Side-chain preferences of a minibinder against a bacterial PAS domain protein

The target is a PAS domain-containing protein from a Gammaproteobacteria bacterium. Its binding site spans strands, loops and helices, mixing exposed aromatic and aliphatic side chains with polar and charged groups.

The target sequence, which may be only part of the protein, is: MSKAEFNNKNLQILRERAELAMTKKSKSIEERSQLSWEETQRLLHELDVYRVELEMQNEELRKTQEELEEALDKYTDLYDYAPVGYLIVQSYGIISSANITAGIILGESRADLVGTSIQTYIAKQSQDEFYKLRRAVERKAGIQSCEIMMKRKGDASFRSRVDCIAVPGEDGSTACRVAFCGTNPVTF

The starting design is a 93-residue minibinder: SRENMTPAERKEQRRLLRILLVYAEDYLENGSFGSVKKRFLKTLSELIDSFKIEGNEEYEKYLKNLYKKFKDNDYSKYDIEDLKEFLRIMLRQ

Structure prediction before any mutation:
Amino acid sequence: MSKAEFNNKNLQILRERAELAMTKKSKSIEERSQLSWEETQRLLHELDVYRVELEMQNEELRKTQEELEEALDKYTDLYDYAPVGYLIVQSYGIISSANITAGIILGESRADLVGTSIQTYIAKQSQDEFYKLRRAVERKAGIQSCEIMMKRKGDASFRSRVDCIAVPGEDGSTACRVAFCGTNPVTF
Amino acid sequence: SRENMTPAERKEQRRLLRILLVYAEDYLENGSFGSVKKRFLKTLSELIDSFKIEGNEEYEKYLKNLYKKFKDNDYSKYDIEDLKEFLRIMLRQ
Repeated sequence: MSKAEFNNKNLQILRERAELAMTKKSKSIEERSQLSWEETQRLLHELDVYRVELEMQNEELRKTQEELEEALDKYTDLYDYAPVGYLIVQSYGIISSANITAGIILGESRADLVGTSIQTYIAKQSQDEFYKLRRAVERKAGIQSCEIMMKRKGDASFRSRVDCIAVPGEDGSTACRVAFCGTNPVTF
Repeated sequence: SRENMTPAERKEQRRLLRILLVYAEDYLENGSFGSVKKRFLKTLSELIDSFKIEGNEEYEKYLKNLYKKFKDNDYSKYDIEDLKEFLRIMLRQ
């Protein structure tokens, strides 16, 4: 269905709903009496004013929708396809958010990453250092960083610089936003 | 909805949380589960089922992920630390 065909279908549905609403009010309209010629001309003018106002409101709505679409596109470019992986990790180690690049680096879909323990993707020899980094983020302002060994799906290890900053957690705890890179160029 | 638990089901969930917290604390003090690993896993499985009944898919998935790591011996003390923190947060509610 083309955009023009979709818009025409929506306009027809909207008209049908408006006509139904007018039908429900028709008895009340007929009871209100006949209008003088001057009252009729005034009402016609008021309807014209309302029509223009509605057209202006519809145009503003369309402009706002376009701005929202542009912001969403920009967010997708800046976050999901950033050249680094991003994760949100809650205080108890759950990955609650991941960008697409994080999935590429770790060899998992974003959907499979979310809801798992971050320690799954940290090599055993680095788990102590990373855990301490997560706790330090709770106490210190600014970016906390370390260089650790991470794991891809299939147990391939790679070295990564990891940068963390505190963000509000889901339960009043402190979560961390984690940025990390792989050893190979990220391809989209 | 994931909030439609009976009072009895919520009471049982809190009991499981407390038991698991004891297991986690004992692990961190002693460095191993020793002979209680099987009971720990059974209790964790019961908690997973409780969150499934509640409809909390996020916590169900998280705890299943941890269960697999513990069952397969693919875990460290930091997985236990994370579990302990989860249990504390849940018990504060």

All structures and outcomes described here are computed predictions about the interface, not measurements.

The binder engages mainly through two helices. Helix 3 lies against target Ile94 and the stretch from Ala111 to Thr120. On helix 4, Asp82, Glu85, Phe86 and Ile89 gather around target Tyr92, while binder Tyr78 and Glu81 meet target Tyr131. Each mutant is made from, and compared with, the best binder so far, called the reference.

The first mutant, K69A+E85Q, underperforms the starting design in silico by a wide margin. Binder Lys69 originally hydrogen-bonds to target Thr120, and binder Glu85 rests against target Ser91 and Tyr92. Alanine cannot make that bond and glutamine removes a charge, but the mutant cannot be placed reliably on the target, and neither mutation can be singled out.

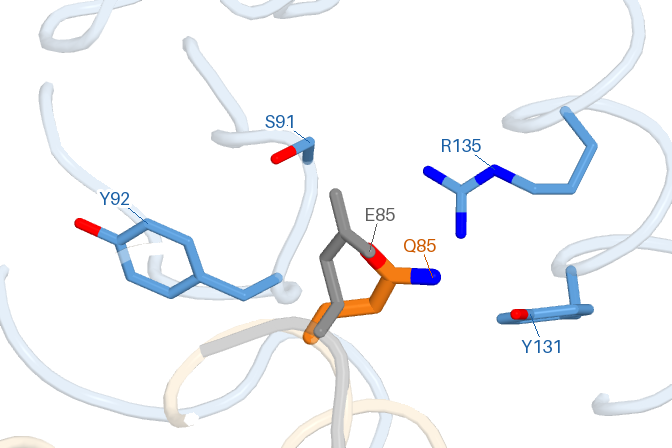
E85Q superimposed on the earlier pose near target Ser91 and Tyr92, with the old side chain in gray, the new one in orange and target residues in blue. The close-ups each come from a single predicted structure, whose polar contacts are dashed; a bond that most other predictions lack is treated as absent in the text.

Y59K+Y62F outperforms the starting design in silico and becomes the reference. Binder Phe62 loses the tyrosine's hydrogen bond to the backbone of target Tyr92, but keeps its packing against Tyr92, Ile94 and Ser117 and its backbone bond to Gly115. Binder position 59 remains peripheral, with the lysine grazing target Tyr92 and Glu170. A positive charge near that glutamate may help, although the two mutations are not separated.

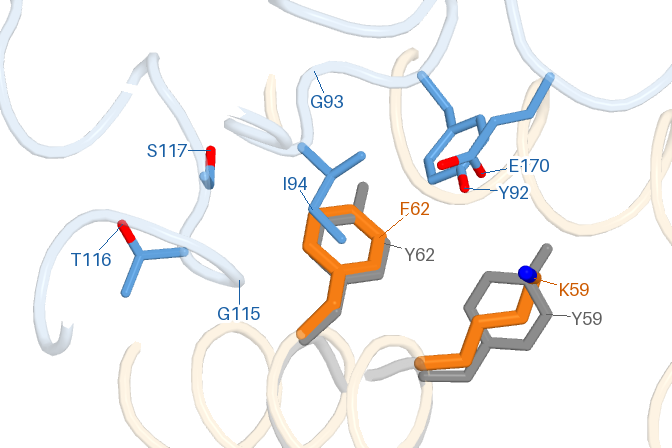
Y59K+Y62F beside target Tyr92, Ile94, Gly115, Ser117 and Glu170.

With F86E, the design severely underperforms in silico. Binder Phe86 lies against target Tyr92, whereas the glutamate mutant yields no dependable model of the complex. A carboxylate is costly to remove from water and is probably a poor substitute for aromatic packing.

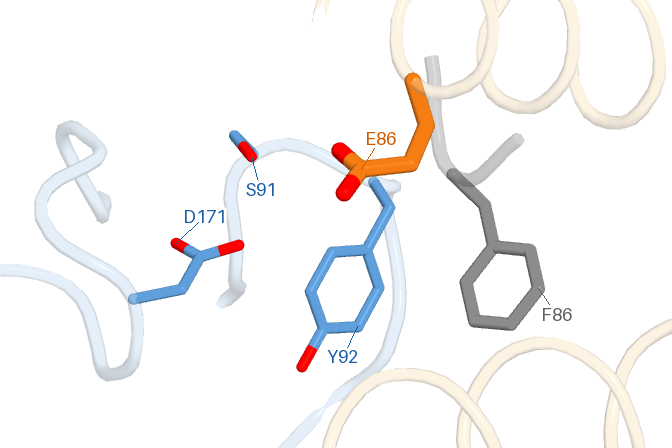
F86E with target Ser91, Tyr92 and Asp171.

D79T+E81N underperforms the reference in silico. Binder Asp79 only brushes target Ser117 and Gln119, while the threonine hydrogen-bonds to Gln119, as binder Tyr78 and Asp82 now also do. Binder Asn81 retains the contact with target Tyr131. However, the binder loop from Asp74 to Ser76 loses a salt bridge and a hydrogen bond to target Lys124 and a hydrogen bond to Gln127, which may outweigh the gains.

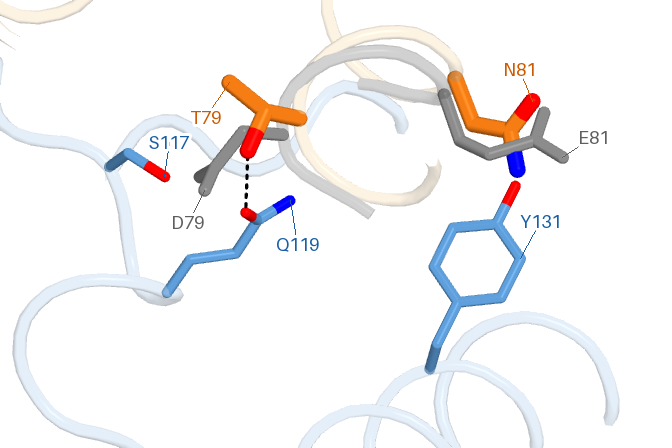
D79T+E81N next to target Ser117, Gln119 and Tyr131.

The single mutation F62V outperforms the reference in silico and is carried forward together with Y59K. Binder Val62 sits against target Ile94 and Gly115, giving up the phenylalanine's contacts with Tyr92 and Ser117 and the backbone bond to Gly115. Nearby, binder Asn65 moves its hydrogen bond from the backbone of target Ser117 to that of Gly115, and binder Lys69 and Asp79 gain contacts with target Ser117. Binder Glu58 and Lys61 lose some packing. The smaller side chain plausibly lets the helices settle into a better overall fit.

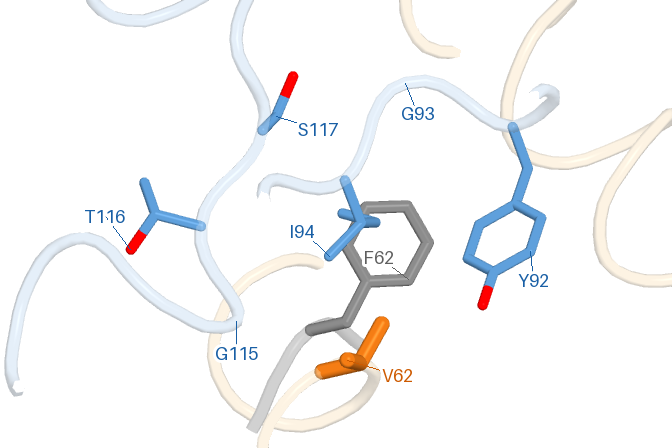
F62V among target Tyr92, Ile94, Gly115 and Ser117.

D79W performs on a par with the new reference in silico and is not retained. The aspartate hydrogen-bonds to target Ser117 and touches Gln119, while the tryptophan spreads across Ser117, Gln119, Thr120 and Gln127. Binder Gln93 gains a bond to target Glu170, but binder Lys69 loses its hold on target Ser117 and Thr120, and binder Asp82 leaves target Gly93. The added surface appears merely to offset what is lost.

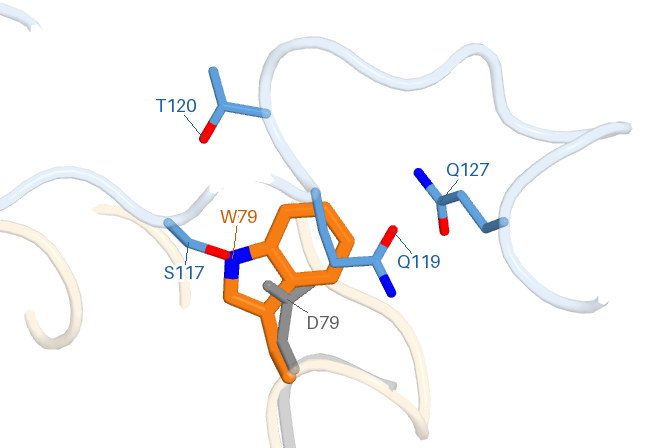
D79W with target Ser117, Gln119, Thr120 and Gln127.

In silico, N65Q+E85Q greatly underperforms. Binder Gln65 only skims target Gly115 and Thr116, without the asparagine's bond to the backbone. Binder Gln85 still lies against target Ser91 and Tyr92 but lacks the glutamate's hydrogen bond to Ser91. Packing on target Gly115 and Gly93 also diminishes. Two conservative changes thus remove two hydrogen bonds, suggesting that the geometry here is exacting.

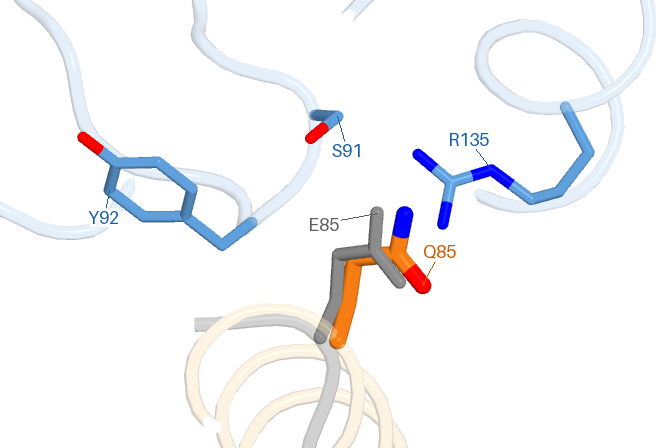
E85Q near target Ser91, Tyr92 and Arg135.

The pair D79T+F86I also underperforms heavily in silico. It replaces the binder aspartate that bonds to target Ser117 and the ring that meets target Tyr92, and no trustworthy binding arrangement emerges. Because threonine at binder position 79 allowed a defined complex earlier, suspicion falls on the isoleucine, though that comparison involves a different reference.

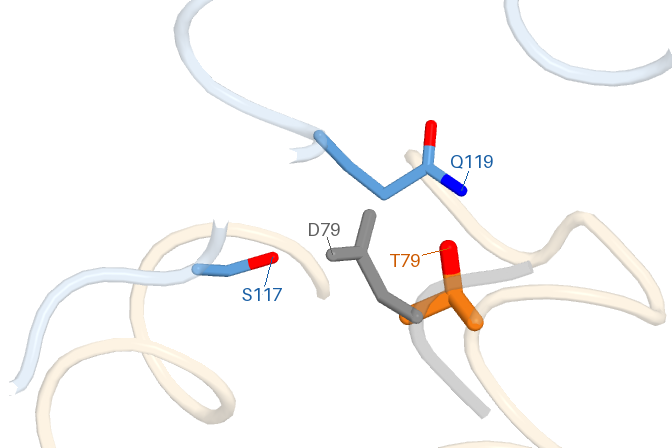
D79T beside target Ser117 and Gln119.

Reversing two charges with E58R+D82K gives a mutant that strongly underperforms in silico. Binder Glu58 lies near the like-charged target Glu170, so arginine could in principle relieve a repulsion. Binder Asp82, however, forms a salt bridge with target Arg134 and fits against Tyr92 and Gly93, so a lysine there would face another positive charge. This is the likelier cause, but the mutant's placement is too uncertain to confirm it.

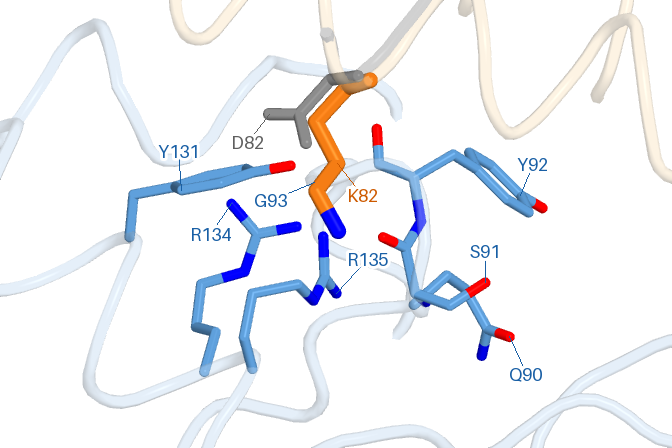
D82K superimposed on the earlier pose, with target Tyr92, Gly93, Arg134 and Arg135.

N65F+D82S underperforms by a large margin in silico. Binder Phe65 exchanges the bond to target Gly115 for packing against Ile94, Thr116 and Ser117. Binder Ser82 bonds to the backbone of target Tyr92 but cannot replace the salt bridge to Arg134. Binder Val62 also parts from target Gly115, and binder Lys69 from target Ser117 and Thr120. The new contacts seem insufficient to repay these losses.

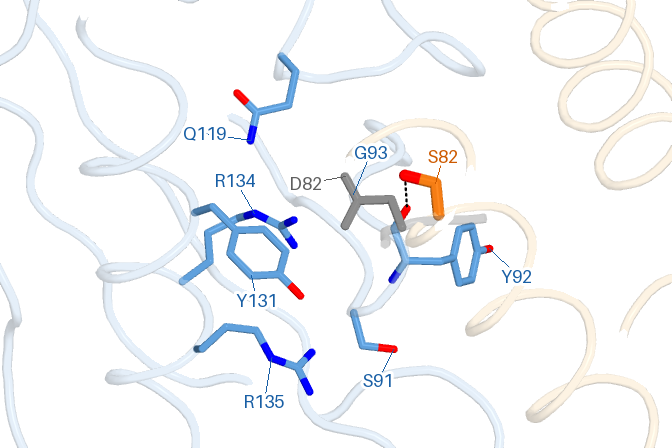
D82S among target Tyr92, Gly93, Gln119 and Arg134.

For L66R+Y78F, the result is again marked underperformance in silico. Binder Leu66 scarcely reaches target Ile94, whereas the arginine lies against it and bonds to the backbone of Tyr92. Binder Phe78 keeps the packing on target Gln127, Asp128 and Tyr131 and adds Gln119, but loses the hydrogen bond to Asp128. Binder Gln93 gains a bond to target Glu170. The missing hydroxyl or a partly buried arginine could be responsible, and the contacts do not settle which.

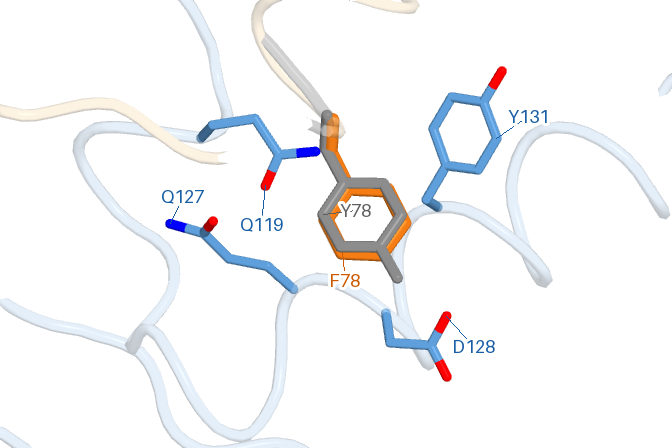
Y78F with target Gln119, Gln127, Asp128 and Tyr131.

On its own, N65Q greatly underperforms the reference in silico. The longer side chain rests on target Thr116 and no longer bonds to the backbone of Gly115. Since the amide group is unchanged, its reach appears to be what matters. This mutation alone could account for the earlier result with N65Q+E85Q.

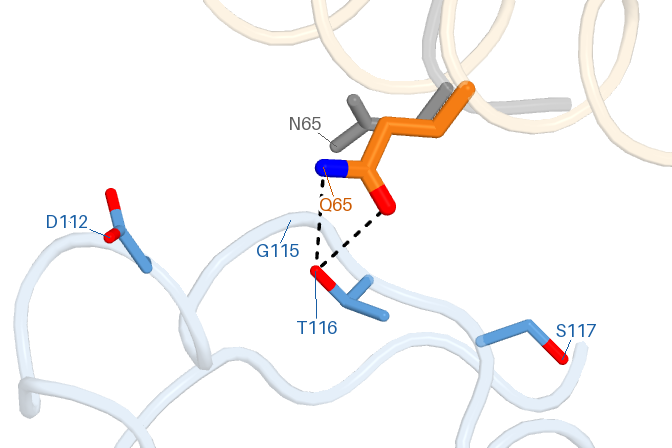
N65Q near target Asp112, Gly115, Thr116 and Ser117.

D82E+E85D underperforms drastically in silico, and its position on the target is unresolved. In the reference, binder Asp82 pairs with target Arg134 and binder Glu85 bonds to target Ser91, both while touching Tyr92. The mutant preserves both charges, which suggests that side-chain length matters at one or both positions.

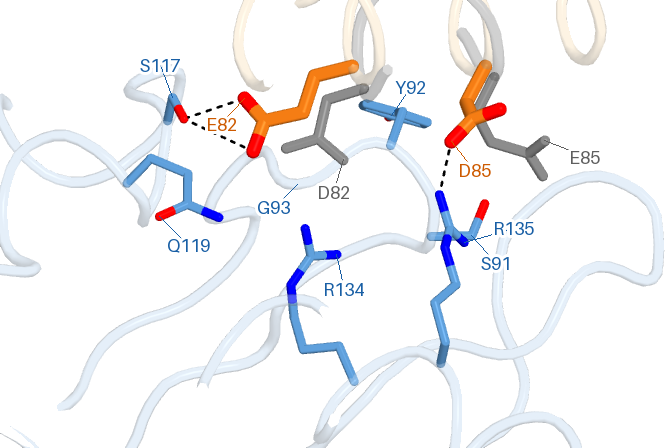
D82E+E85D beside target Ser91, Tyr92, Gly93 and Arg134.

The mutant F86Q severely underperforms in silico. It removes the binder's aromatic contact with target Tyr92 and gives no reliable complex. Neutral glutamine fares much as glutamate did, so loss of the ring explains the results at this position more simply than charge does.

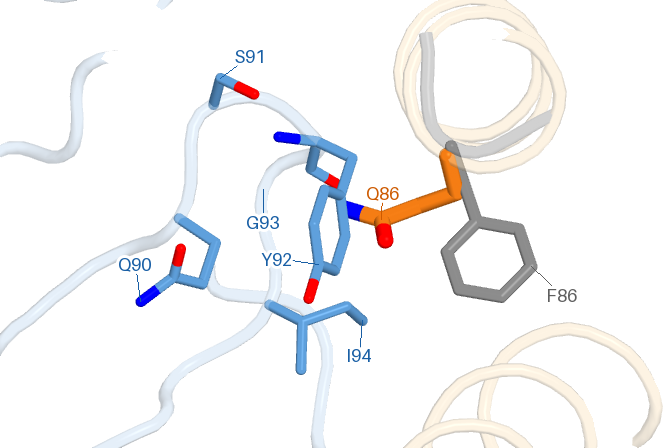
F86Q superimposed on the earlier pose near target Ser91, Tyr92 and Ile94.

D79S+D82A underperforms the reference in silico by a wide margin. The two binder aspartates normally engage target Ser117 and Arg134, respectively. Serine might still form a hydrogen bond, but alanine cannot form a salt bridge. Without a credible model of the complex, their contributions remain unassigned.

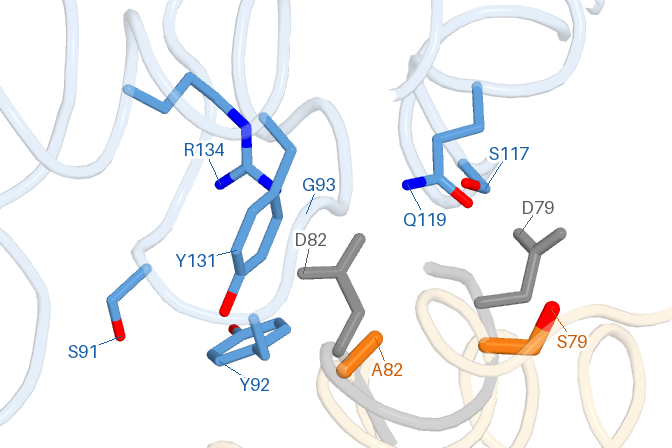
D79S+D82A with target Tyr92, Ser117, Gln119 and Arg134.

The best design overall therefore carries Y59K+Y62V relative to the start, which it outperforms in silico. Its interface is predicted with confidence and includes a salt bridge between binder Lys59 and target Glu170.

Its sequence is: SRENMTPAERKEQRRLLRILLVYAEDYLENGSFGSVKKRFLKTLSELIDSFKIEGNEEKEKVLKNLYKKFKDNDYSKYDIEDLKEFLRIMLRQ

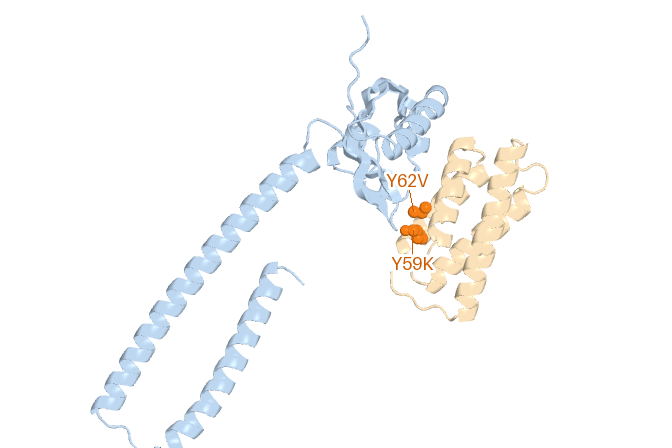
The final complex, with the target in pale blue, the binder in pale orange and the side chains changed by Y59K+Y62V as orange spheres.

Taken together, the predictions favor a binder whose helix 4 surrounds target Tyr92 while helix 3 fits closely against Ile94 and Gly115. The clearest evidence, from single mutations, supports an aromatic phenylalanine at binder position 86, a compact valine at 62 and a short hydrogen-bonding asparagine at 65. Paired mutations suggest, less directly, keeping binder Asp82 for target Arg134, binder Glu85 for target Ser91 and binder Tyr78 for target Asp128, along with lysines at 69 and 59 for target Thr120 and Glu170. Binder position 79 accepts tryptophan without benefit. The predictions disfavor polar replacements at 86, a longer amide at 65, changes to the charge or length of the acids beside target Tyr92, and new contacts gained at the expense of existing hydrogen bonds and salt bridges along helix 4 and the loop before it.